The target, a Mop domain-containing protein: MPLSIRNQLPGTVTAITPGEAMATVKVGLAGGHDLTAAITREAVEDLALAPGSEVRALVKSTEVSLATAPVTGLSIRNQLPGTVTGIATGNAMTTVRIKVPGGDLTSAITTDAATDLALSPGTSVVALIKSTEIALATP

The starting design, an 87-residue minibinder: SNPMRRRARRYVEAVIRLIQRGEPYDPEVRRMLAAARRSPEMADHQIAALEEEIGRGRFTDDQRDLALDVLIHLMEIMMEHQKAAAQ

Co-folded model of the target and the binder:
């Protein structure tokens, strides 16, 4: 059983913007939303990424943050609207399953945060994921 | 005092030891999760014990990520127990 990365969203590369050491890669998800991943130019070359490439966007559950309303003034590029479908509460950590465009996400946040946001099944949320926390893999 | 709580802690301690030593831990995690799937009480005790160990802060960053991933698996099993109980 793989234990490292919980969330995998299938998608298609739509654009690559190279910089000196890094590149931003836009990935189209089912349902019409895009993700932006910030990875090294070496990773783009090693994976032979180009527009049209099929990929899986990978993100750890602890790197998925949640808001209950759209948020402005943040540098976080990936903001996926979704609905809470399940919650498991520990003393310190709470795991939230969310249906988003392109699949399901699991978010792991503090229990205090989950309480403050009044999360329950059916709650509308926005999943917030920094571009630097998204890895890409080929099928 | 609770025998199930003691068993839950033994699962957690075994997994933690393997993670800290950099040894293969997948078979022990599978045993832990199988036990959690059979019993919400076991899952609850495993979650509590693992949260306690993670909070002690004796992991490298990579080891803590692995321990948190195990915790998240347990919490999803608890989520499934909660759904079954509500039906």

The site combines the target's N-terminal loop (M1 to R6), its loop around K60, and strands carrying T85 to T89, M93 to R97, T106 and A108, with a turn at G90 to A92. Binder helix 4 lies across the strands, helix 3 meets the turn, and helix 2 faces the N-terminal loop.

Every structure and outcome here is predicted; none is measured. Each variant is compared with the baseline, the best design so far. Mutations are always in the binder, and target residues are labelled as such.

## Variant 1: V29A and E80D

V29 on helix 2 rests against target L3, while E80 on helix 4 has no consistent partner. When V29A and E80D enter the starting design, predicted binding improves. A29 only grazes target L3, and D80 forms a salt bridge with target R97. Either reduced crowding or the new charge pair could be responsible. Both mutations join the baseline.

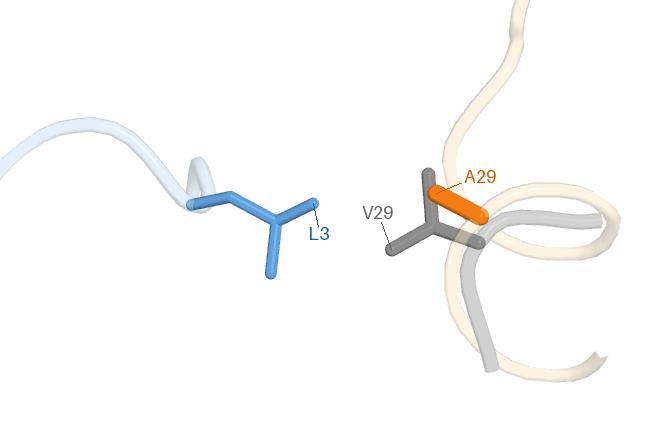
V29A beside target L3, with the old side chain gray, the new one orange and the target blue. Each close-up shows one of several predicted models, with close polar atoms joined by dashes; the text follows the consensus of the predictions, so the two can differ.

## Variant 2: I72L

I72 on helix 4 sits against target S61 and A108. Versus the baseline, I72L is predicted to bind far worse, and no reliable bound arrangement emerges. Leucine matches isoleucine in size but branches differently, so shape probably matters here beyond hydrophobicity.

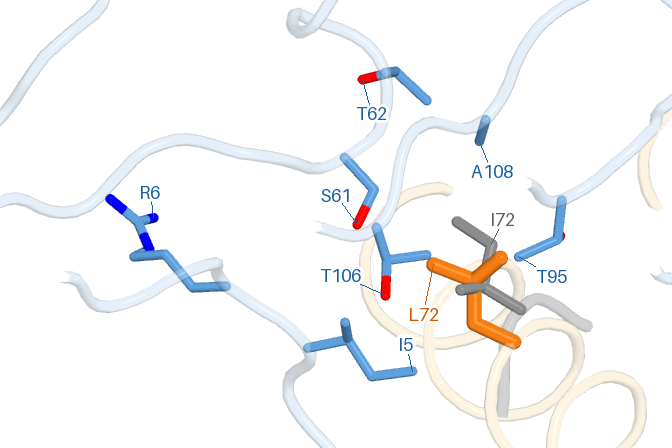
I72L among target I5, S61, T106 and A108.

## Variant 3: M79E

M79 on helix 4 spans target G86, I87, A88, T95 and R97. In the models, M79E seems to hurt binding badly. The binder cannot be placed with confidence, plausibly because burying a carboxylate against this strand surface is costly.

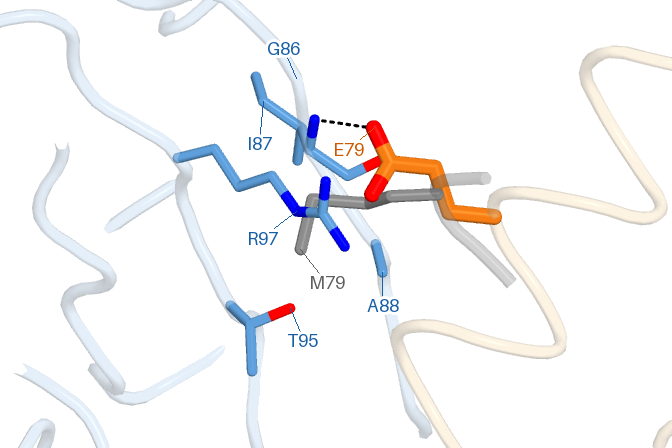
M79E over target G86, I87, A88, T95 and R97.

## Variant 4: E76L

E76 on helix 4 forms salt bridges with target R6 and R97 and a hydrogen bond with target T106. Taken on its own, E76L appears to favor predicted binding. Leucine makes only light contacts, and the D80 salt bridge disappears, but binder I72 now reaches target I5 and binder H73 bonds to the backbone of target L3. The helix may settle better against the loop. E76L is kept.

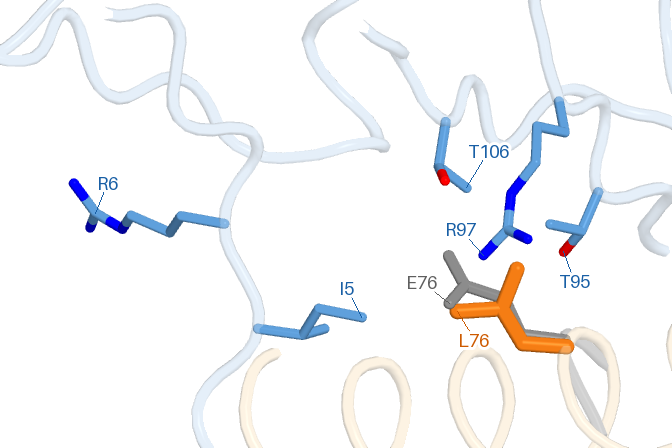
E76L among target I5, R6, T95, R97 and T106.

## Variant 5: D26E

D26 on helix 2 contacts target P2. When D26E is introduced, predicted binding holds steady. The longer side chain meets target L3 instead, apparently an even trade. The baseline retains D26.

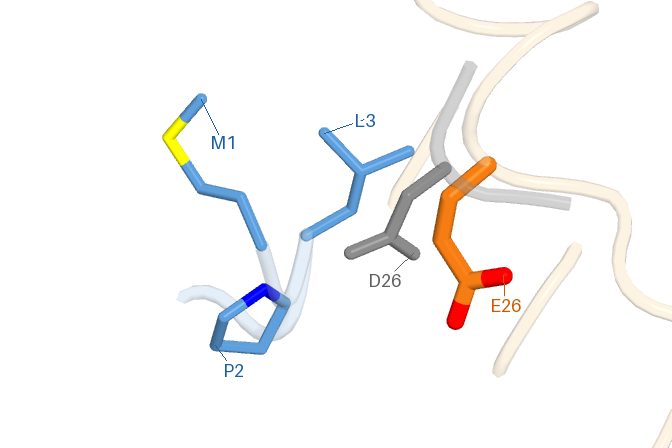
D26E near target M1, P2 and L3.

## Variant 6: E51L

E51 on helix 3 nestles against the target's turn, hydrogen-bonding to the backbone of target N91, A92 and M93. Against the baseline, E51L is expected to bind far worse, and yields no dependable complex. A carboxylate can accept bonds from several backbone NH groups and leucine cannot, so an anchor is probably lost.

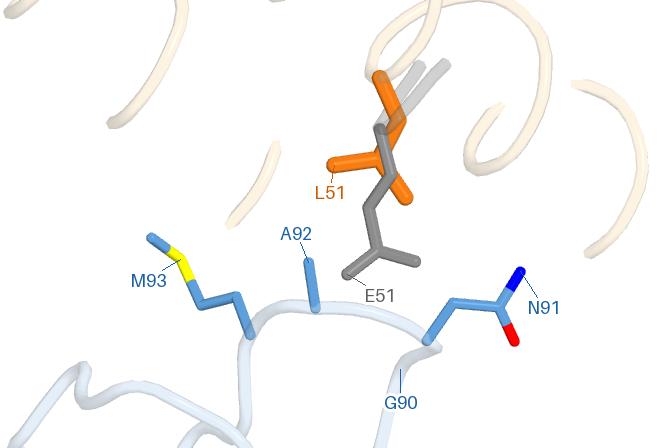
E51L at target G90, N91, A92 and M93.

## Variant 7: A29L

A29 just brushes target L3. A29L seems to hurt modelled binding. Leucine makes fuller contact with target L3, but binder R30 loses a hydrogen bond to the backbone of target M1. Added bulk may hold the loop away from helix 2, so a fuller local contact need not help the whole interface.

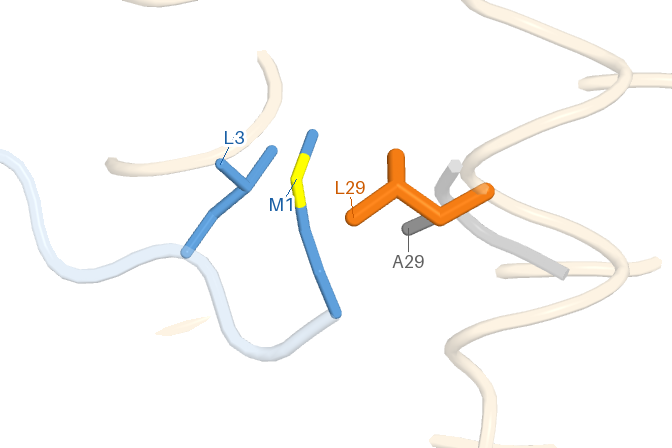
A29L beside target M1 and L3.

## Variant 8: L33V and D65R

L33 on helix 2 lightly touches target L3, and D65 on helix 4 forms a salt bridge with target K60. Taken together, L33V and D65R appear to disfavor predicted binding. V33 keeps the light contact, but the bridge is gone, as is the H73 backbone bond. Placing arginine near a lysine is the likelier cause, though neither mutation is tested alone.

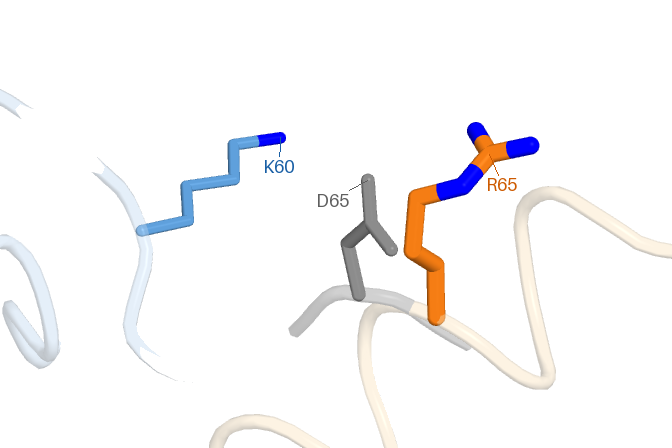
D65R beside target K60.

## Variant 9: M78K

M78 on helix 4 scarcely reaches target A88. When M78K enters the baseline, computed binding improves. K78 lies against target A88 and hydrogen-bonds to the backbone of target T89, while binder Q82 gains a bond to the backbone of target I87. Lysine likely suits this strand because its hydrocarbon stem ends in a hydrogen-bond donor. M78K is carried forward.

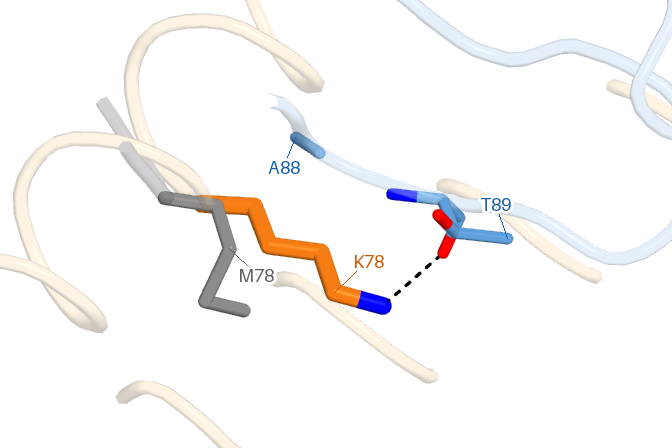
M78K beside target A88 and T89.

## Variant 10: R30P and D69N

R30 on helix 2 has no stable contact in this baseline, while D69 on helix 4 touches target S4 and I5. Versus the baseline, R30P with D69N is predicted to bind worse. N69 keeps only target S4, and the Q82 bond is lost. Proline may distort helix 2, or losing a negative charge near target R6 may matter; the effects cannot be separated.

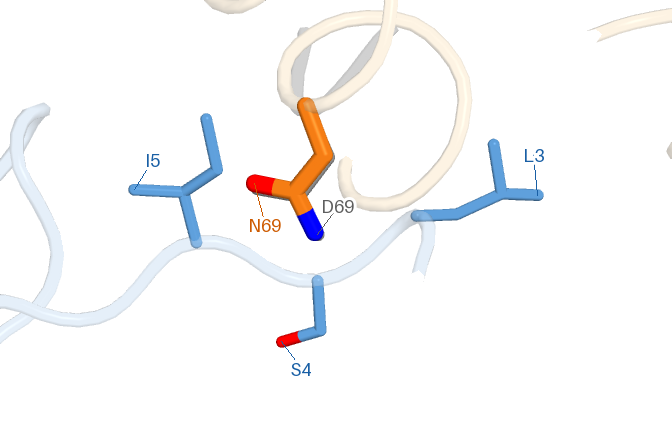
D69N near target L3, S4 and I5.

## Variant 11: Y25F

Y25 on helix 2 leans on target L3. Y25F seems not to matter for predicted binding. The ring's contact loosens while binder D26 picks up target M1, suggesting that the hydroxyl is dispensable. Y25 stays.

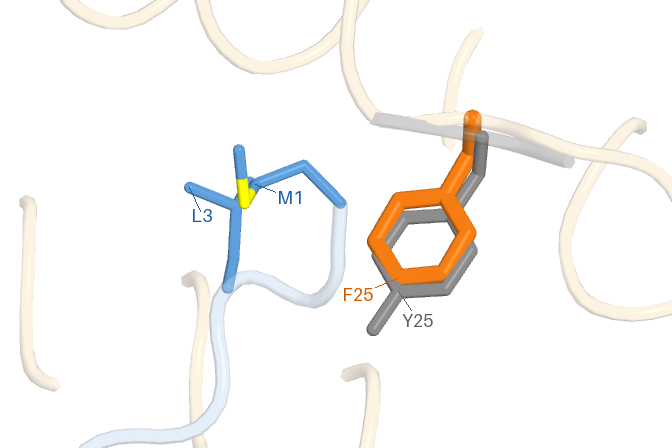
Y25F beside target M1 and L3.

## Variant 12: H73A and L76E

H73 on helix 4 touches target L3 and bonds to its backbone, while L76 skims target I5, T95 and T106. Together, H73A and L76E appear to disfavor modelled binding strongly. A73 loses the backbone bond, although E76 bonds to target T106 and the D80 salt bridge returns. L76E reverses variant 4, so both mutations may contribute.

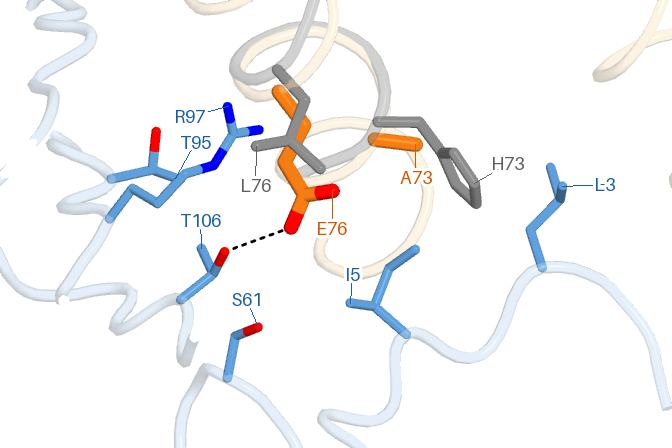
H73A and L76E among target L3, I5, R97 and T106.

## Variant 13: M79L

M79 still covers target G86, I87, A88, T95 and R97. When M79L is introduced, predicted binding declines. Leucine reaches only target G86 and I87. The penalty is milder than with glutamate, suggesting that both nonpolar character and methionine's flexible reach count.

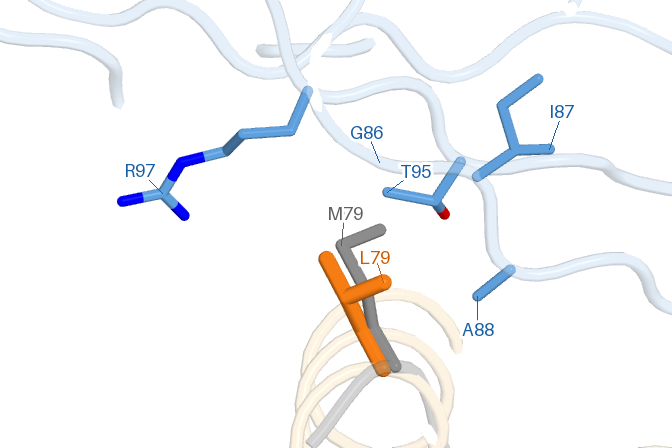
M79L over target G86, I87, A88, T95 and R97.

## Variant 14: D26E and A29G

D26 now contacts target L3, which A29 grazes. Compared with the baseline, D26E with A29G is predicted to bind better. E26 covers target P2 and L3, G29 keeps a faint contact, and binder D69 gains a salt bridge with target R6. D26E alone is neutral on an earlier baseline, so glycine may make room for the loop, perhaps in concert with E26. Both mutations are kept.

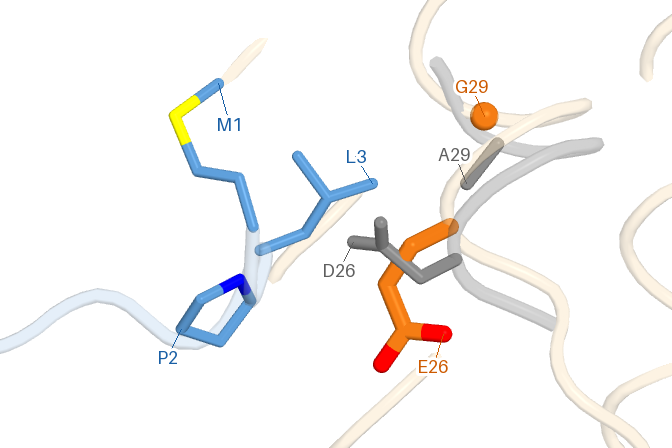
D26E and A29G near target M1, P2 and L3.

## Variant 15: H73D

H73 lies against target L3 and I5 and retains its backbone bond. In the prediction, H73D seems to hurt binding severely. D73 forms a salt bridge with target R6, but the histidine contacts vanish and binder D69 loses its own bridge to that arginine. The new charge pair probably just displaces an existing one, leaving the ring's loss uncompensated.

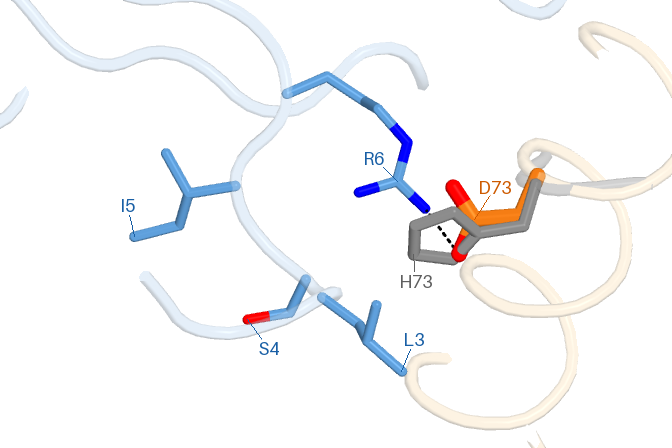
H73D beside target L3, S4, I5 and R6.

## Variant 16: E26L and K78Y

E26 touches target P2 and L3, while K78 engages target A88 and T89. Taken as a pair, E26L and K78Y appear to disfavor computed binding strongly. L26 keeps only target L3, Y78 finds no lasting contact, and the D69 salt bridge disappears. Losing lysine's backbone bond is a plausible cause, but E26L may share the blame.

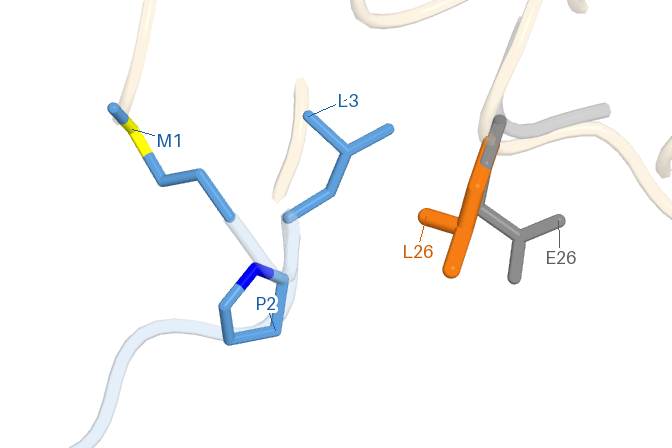
E26L near target M1, P2 and L3.

## The resulting design

Variant 14 is the best overall, carrying D26E, V29G, E76L, M78K and E80D relative to the start. It is predicted to bind far better than the starting design, with a confidently modelled interface.

Its sequence: SNPMRRRARRYVEAVIRLIQRGEPYEPEGRRMLAAARRSPEMADHQIAALEEEIGRGRFTDDQRDLALDVLIHLMLIKMDHQKAAAQ

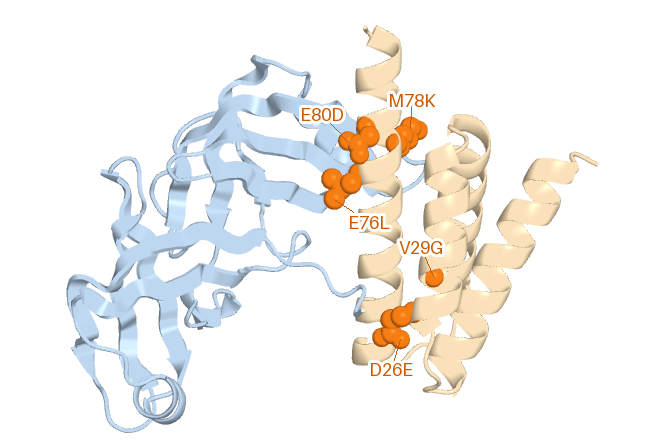
The final complex, with the target pale blue, the binder pale orange and side chains that differ from the start as orange spheres.

## What this target wants

The predictions favor a binder that combines close nonpolar fit with hydrogen bonds to the target's backbone. On helix 4, isoleucine at 72 and methionine at 79 provide the fit, alongside the untested L71 and M75, and leucine is preferred to glutamate at 76. Binder E51, H73 and K78 bond to the backbone of the target's turn, N-terminal loop and strand, respectively.

With less certainty, since the evidence comes largely from paired mutations, the models favor a very small residue at binder position 29 and acids at 65 and 69, facing target K60 and R6. They disfavor bulk at 29, leucine at 51, 72 or 79, and acids at 73, 76 or 79, even where the acid gains a salt bridge.